A minibinder against a Nitrospirillum phage repressor

A phenylalanine on a strand of the target marked this site, with side chains from a loop, a helix and a strand of the binder gathered around it. The target was phage repressor protein C from Nitrospirillum, which has helix-turn-helix and peptidase S24 domains, though the sequence used may cover only part of it.

Target sequence: MIIPTATASVTPRFMPVEGDSMEPTLRPGDLVAVVPVNSWCGPGLYALEVLPGALELFRCQSDYRGGIVLSRDNPRYSTRTVDQEWFLGALAAKVAGTLNLLDRQLLESRAP

Starting minibinder, 67 residues: SPYSGWISMSELLRRVGPDYVYFKFPDEDTVVVIMSRRRDDRRHAVVLRIPRRAFPSVLMEILKYFQ

Predicted complex (target, then binder):
């Protein structure tokens, strides 16, 4: 019962992947498990609110000069670097896990 | 929730509708949850990979789903 210093348990939510920006890693119809965050939590996938009401997934890493490099896994999309203030203002969640759909029909409105 | 497009684990379970769930622990930081409507047919499974810290809440929802 006693869990010393362990990261507190979290309740994930599942965000649908829209568009092709993270292909081939994630495809439309996939889900990612996200945890709301309000600060930089290390490199990884983040959900950022680039425009009001519009969440997008970015692979984020530090440039080690005070900036954060935002990239997409789809090479058709460009990379850009933002400062910490911009990042924190856009930050909604970090991806903590993924859901792989081996049969996409199971989630697209068909019950067995 | 301020993230209106996101679904809960309970809603995910409702949409997938699994009859079978099992777990793999490939390393100390990862839990793999395999949800299937068919016994022993992983080609039609939904596979969820989550960090260990999310496992207690996910497990709780799975147990509720089968009660």
């Amino acid at each position: 019962m006693i869990i010393p210093t362990a990261t507190a348990s979290v309740t994930p939510r599942f965000m649908p992947v829209e568009g092709d920006s993270m292909e081939p890693t994630l495809r439309p119809g996939d889900l990612v498990a996200v945890v709301p965050v309000n600060s930089w939590c290390g490199p990884g996938l983040y959900a950022l609110e680039v425009l009001p009401g519009a969440l997008e997934l970015f692979r984020c890493q530090s440039d080690y000069r005070g900036g954060i490099v935002l990239s997409r896994d789809n090479p058709r999309y460009s990379t850009r670097t933002v400062d910490q203030e911009w990042f924190l203002g856009a930050l909604a969640a970090k991806v903590a896990g993924t859901l792989n759909l081996l049969d996409r029909q199971l989630l697209e409105s068909r019950a067995p | 929730s301020p993230y209106s497009g996101w679904i809960s684990m309970s809603e995910l379970l409702r949409r997938v509708g699994p009859d079978y769930v099992y777990f793999k622990f490939p390393d100390e930081d990862t839990v793999v949850v395999i949800m299937s409507r068919r016994r022993d047919d992983r080609r039609h499974a939904v596979v969820l990979r989550i960090p260990r810290r999310a496992f207690p809440s996910v497990l709780m929802e799975i147990l509720k789903y089968f009660q």

All structures and outcomes here were computed, and none was confirmed by experiment.

That phenylalanine was F14. In the starting model, binder I7 formed a backbone hydrogen bond with it, while binder W6, M9, L12 and L48 lay against it. W6 also covered a largely nonpolar patch that included target M15, V34, L55 and A93. The binder's third strand paired with target T98 and N100, and its second helix rested along target V10 to P12. This design served as the initial running best.

The first design combined W6R and S8F and was disfavored by the calculation. Binder W6 had spread its indole across the nonpolar patch and against target R13, whereas binder S8 had only grazed target R13 and F14. The variant could not be placed reliably, so its contacts were unknown. An arginine would plausibly suit a greasy surface beside another arginine poorly, but the bulk added at position 8 may also have mattered.

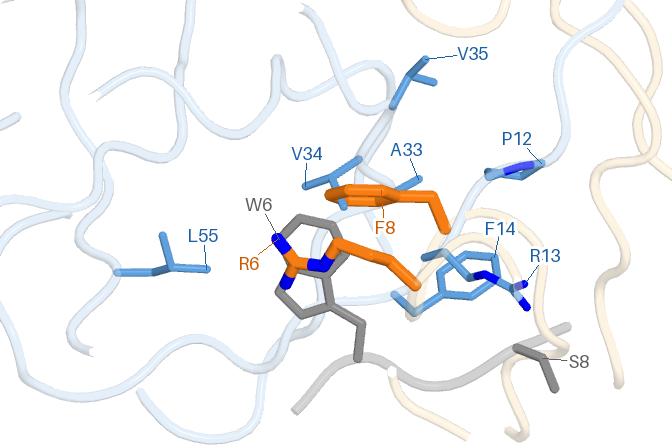
W6R and S8F laid onto the earlier pose, with old side chains gray, new ones orange, and target residues including R13, F14, V34 and L55 blue. The close-ups each come from a single predicted structure, whose polar contacts are dashed; the text goes by what most predictions agree on, which may be fewer bonds.

I7L with R53H came out behind in the prediction. Binder I7 and R53 had made backbone hydrogen bonds to target F14 and V10, respectively, and each had leaned against its partner. No dependable arrangement emerged for the variant. Leucine and histidine can make the same backbone bonds, which pointed to side-chain shape or charge without singling out either replacement.

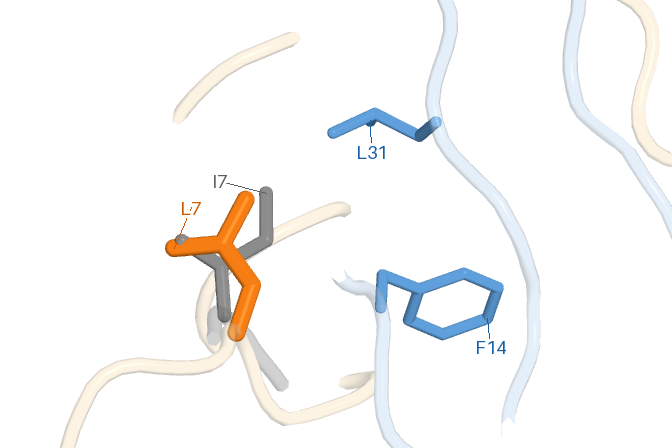
I7L beside target F14 and L31.

Pairing L48F with R53H also gave a predicted loss. Binder L48, on the third strand, had sat against target F14 and L99, and the model left the new complex unsettled. A rigid ring may have crowded that space, although R53H was present again and could have accounted for both this result and the previous one.

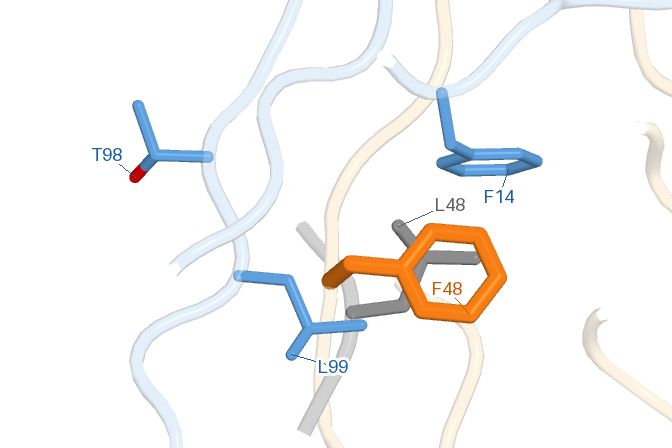
L48F with target F14, T98 and L99.

The design carrying S8W and R49L underperformed in silico. Binder S8 had been at the margin of the interface, and R49 had paired its backbone with target T98. Where the new side chains would lie remained uncertain. A tryptophan might have overfilled the loop, or leucine might have served the strand less well than arginine.

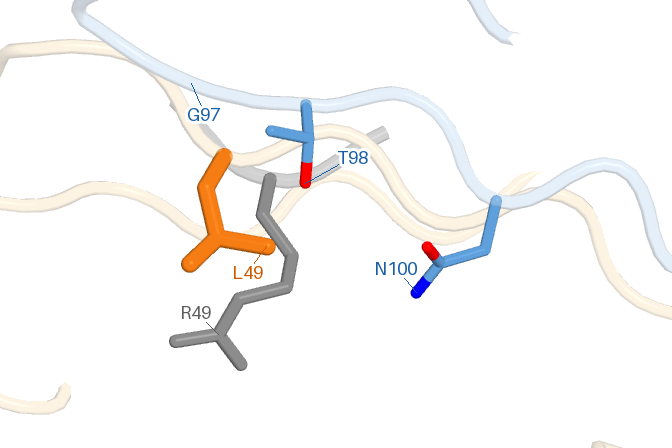
R49L near target G97, T98 and N100.

S8G together with L48I made a poorer predicted binder, again without a trustworthy placement. Glycine could have loosened the loop next to binder I7, while isoleucine, which branches closer to the backbone than leucine, could have fitted target F14 and L99 less well. The two effects could not be separated, and the starting design remained the running best.

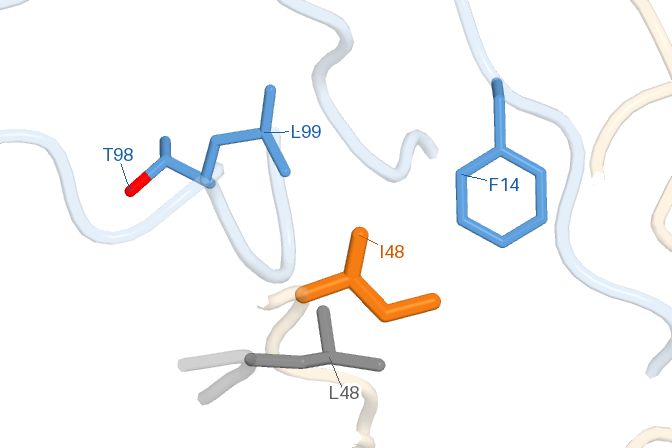
L48I with target F14, T98 and L99.

R43E alone left the prediction about level and was not kept. The arginine, in a binder loop, had brushed target L102 and D103, and the glutamate brushed only L102. Elsewhere, binder Y3 lost its contact with target P36. Such indifference to a charge reversal suggested that position 43 contributed little.

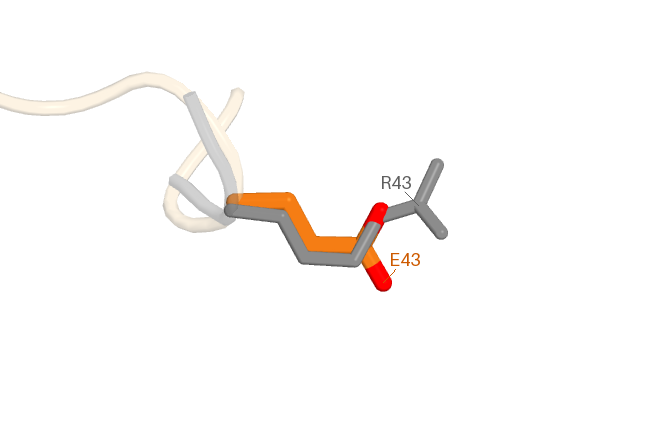
R43E, with no target residue near enough to be drawn.

P2D was favored by the calculation. The proline near the binder's N-terminus had made no lasting contact, whereas the aspartate formed a salt bridge with target R13. Its neighbor Y3 left target P36, hydrogen-bonded to target E49 and settled against E49 and L55, while binder W6 lost contact with target F14. The new charge pair probably helped to position the whole loop. This design became the running best.

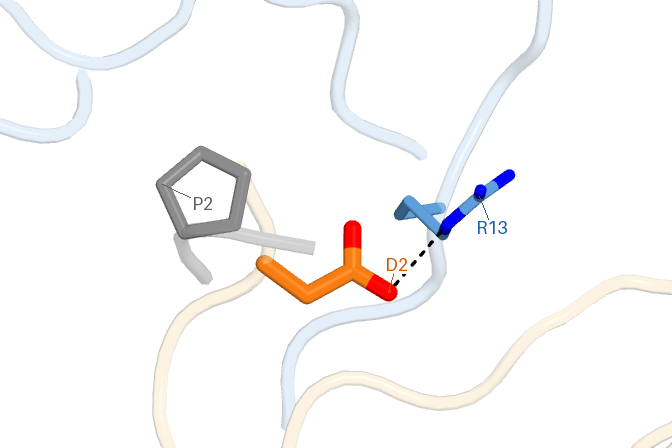
P2D beside target R13.

Adding G5M and A54F brought a predicted gain. Binder G5 had only skimmed target F14 and P16, but the methionine reached target L55. On the binder's second helix, A54 had touched target P12, and the phenylalanine extended over V10, T11, P12 and V35. Binder R53 gave up its hydrogen bond and packing with target V10, and binder P56 parted from target S9. Covering more nonpolar surface apparently outweighed those losses, though neither replacement was tested alone. Both joined P2D in the running best.

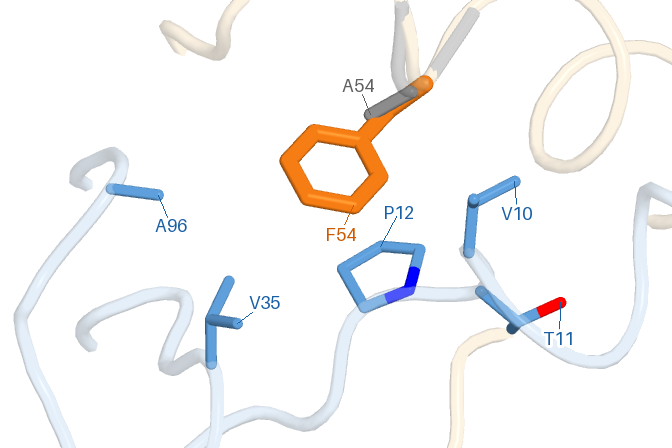
A54F with target V10, T11, P12, V35 and A96, the old binder laid onto the new pose.

R43K made no appreciable difference to the calculation and was set aside. By then binder R43 had no persistent partner on the target, and the lysine came only fleetingly against target L102. Keeping the positive charge thus mattered as little as reversing it, as expected of a peripheral position.

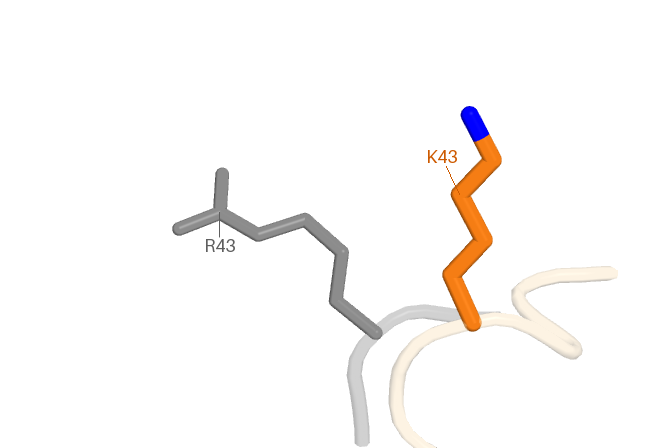
R43K, the old binder laid onto the new pose, with no target residue close enough to show.

With Y3V, the design came out behind the running best in the prediction. The tyrosine had hydrogen-bonded to target E49 and lain against E49, L55 and A92, whereas valine scarcely reached L55. The salt bridge from binder D2 to target R13 disappeared too, as did the contact of binder M5 with target L55. Valine offers neither a ring nor a hydroxyl, and the wider losses suggested that Y3 had braced its neighbors.

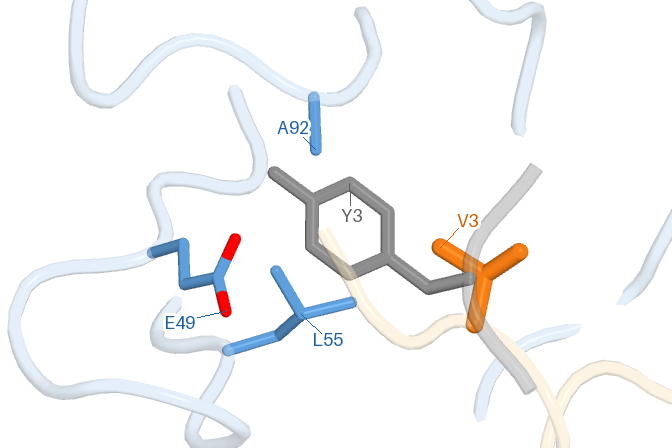
Y3V with target E49, L55 and A92.

A45G and R49H together were about even with the running best in silico. On the binder's third strand, G45 gained a backbone hydrogen bond to target L102 where alanine had made no stable contact, and H49 preserved the backbone bond to target T98. Binder S57 lost its packing against target T11. Strand pairing evidently did not require arginine at position 49. Neither replacement was carried forward.

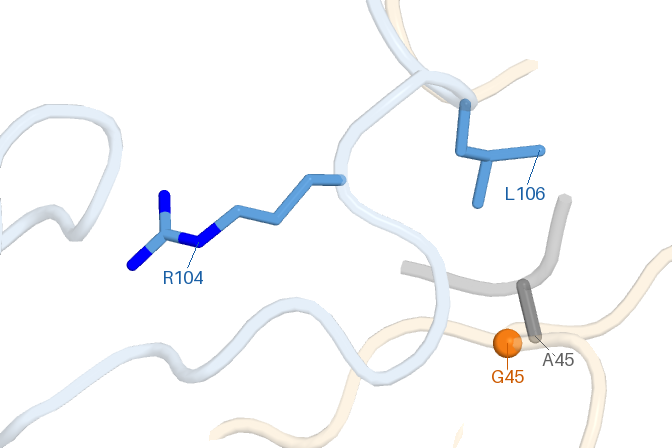
A45G with target R104 and L106.

The calculation disfavored I7L combined with R43E. Binder L7 kept the backbone hydrogen bond to target F14 but lost the isoleucine's packing against it, and E43 merely grazed target L102. The D2 salt bridge also went, along with the contacts of binder M5 with target L55 and binder W6 with target P36. Because R43E alone had been neutral in an earlier background, I7L was the likelier cause, perhaps because isoleucine's shape helped seat the loop.

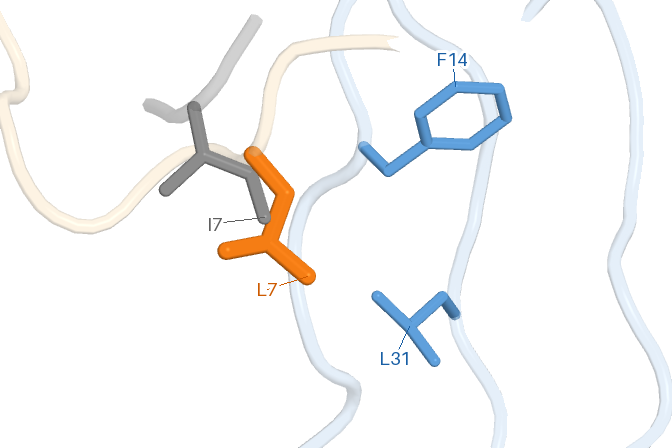
I7L next to target F14 and L31.

W6F produced neither a predicted gain nor a loss, and the running best kept its tryptophan. The phenylalanine still lay against target R13, M15, V34 and L55, though it no longer reached P36 or A93. A smaller aromatic ring seemed sufficient for the center of this patch.

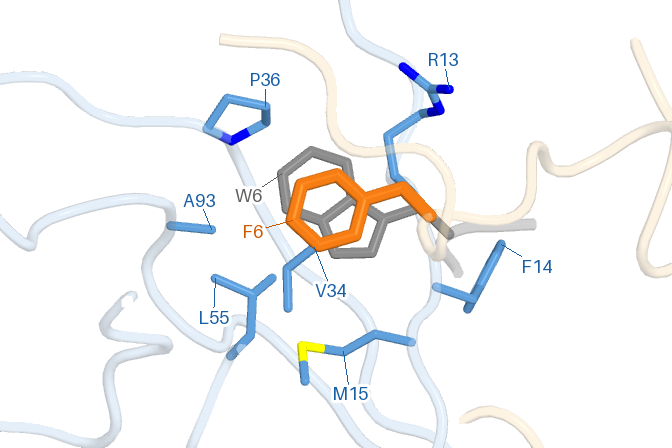
W6F among target R13, F14, M15, V34, P36, L55 and A93.

Y3Q yielded a poorer predicted binder. Glutamine lost the tyrosine's hydrogen bond and packing, making only glancing contact with target P36 and A92. The backbone of binder S1 picked up a hydrogen bond to target E49, but binder D2 and M5 again lost their partners, target R13 and L55. Since valine and glutamine had the same consequences for those neighbors, the loop probably depended on tyrosine's combination of reach, flat surface and polar tip.

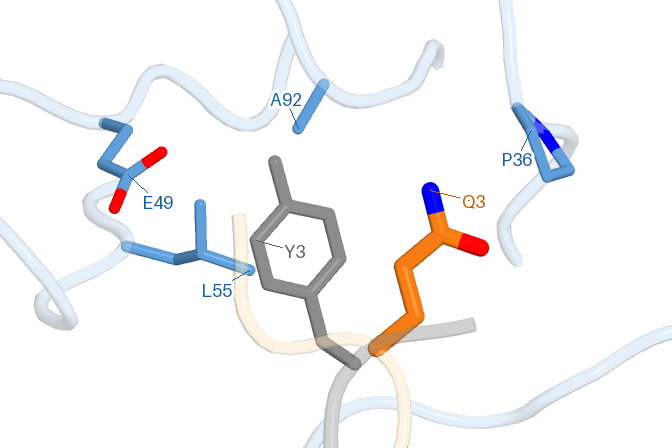
Y3Q with target P36, E49, L55 and A92.

M5F with L12Q led to a large predicted loss. Binder M5 had rested on target L55, and L12, on the first helix, had bridged target F14 and L99. The variant had no reliable position on the target. Putting a polar amide into that hydrophobic cluster was a plausible cause, but a stiff ring at position 5 could have contributed.

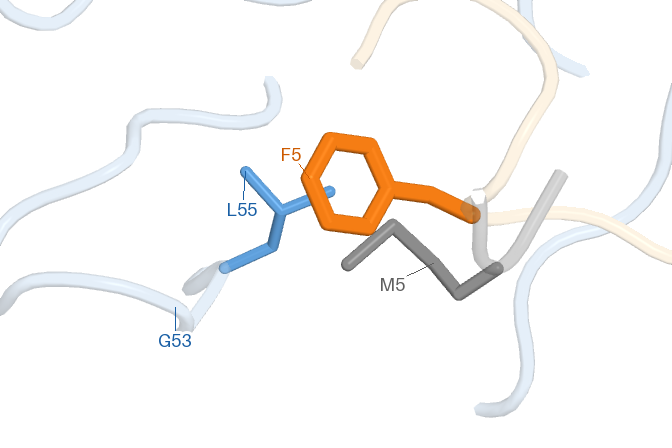
M5F near target G53 and L55.

H44E with V46A outperformed the running best by a wide margin in silico, and both were kept. Binder H44, a loop residue that had touched target D103 at the start, no longer had a consistent contact, whereas the glutamate lay against target L102. On the third strand, V46 had contacted target L99 and L101, and alanine retained only L99. These contacts did not explain so large a gain. The smaller side chain may have let the strands settle closer, or the acid may have suited the arginines of the target's C-terminal segment.

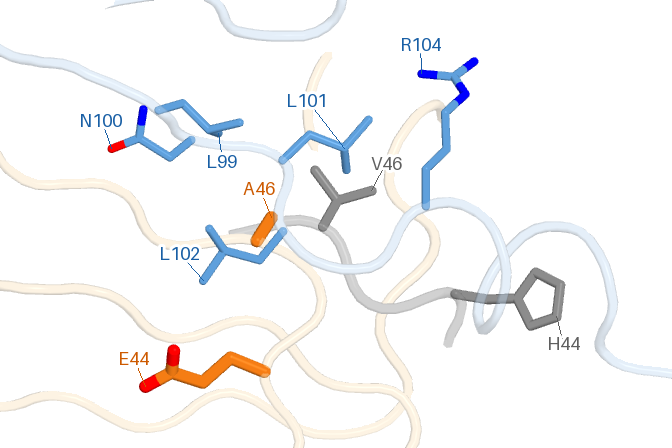
V46A and H44E with target L99, N100, L101, L102 and R104.

That design was the best overall. It carried P2D, G5M, H44E, V46A and A54F, had a confidently modelled interface, and was a far better predicted binder than the start.

Final sequence: SDYSMWISMSELLRRVGPDYVYFKFPDEDTVVVIMSRRRDDRREAAVLRIPRRFFPSVLMEILKYFQ

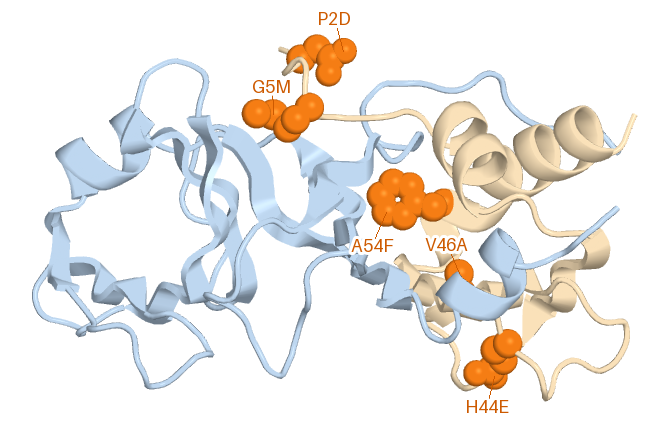
The whole final complex, with the target pale blue, the binder pale orange and the side chains that differ from the start as orange spheres.

Taken together, the predictions favored a binder that paired its backbone with two stretches of the target and filled the space between them with hydrophobic side chains. In the final model, binder I7 paired with target F14, and binder A45, V47 and R49 ran along target T98 to D103. Binder I7, M9, L12 and L48 surrounded F14, with both leucines also touching target L99. Farther out, binder D19 formed a salt bridge with target R110, though that position was never varied.

In the binder's N-terminal loop, the calculation favored an acid at position 2 for target R13, tyrosine at 3 for target E49 and L55, and apparently isoleucine at 7, while accepting either tryptophan or phenylalanine at 6. Methionine at 5 with phenylalanine at 54 was favored as a pair, as was glutamate at 44 with alanine at 46. Position 43 offered little. The clearest thing to avoid was trading Y3 for a smaller, nonaromatic residue. Designs with a charge at 6, a polar residue at 12, histidine at 53, or replacements of S8 or L48 were also disfavored, although each of those changes was seen only alongside another.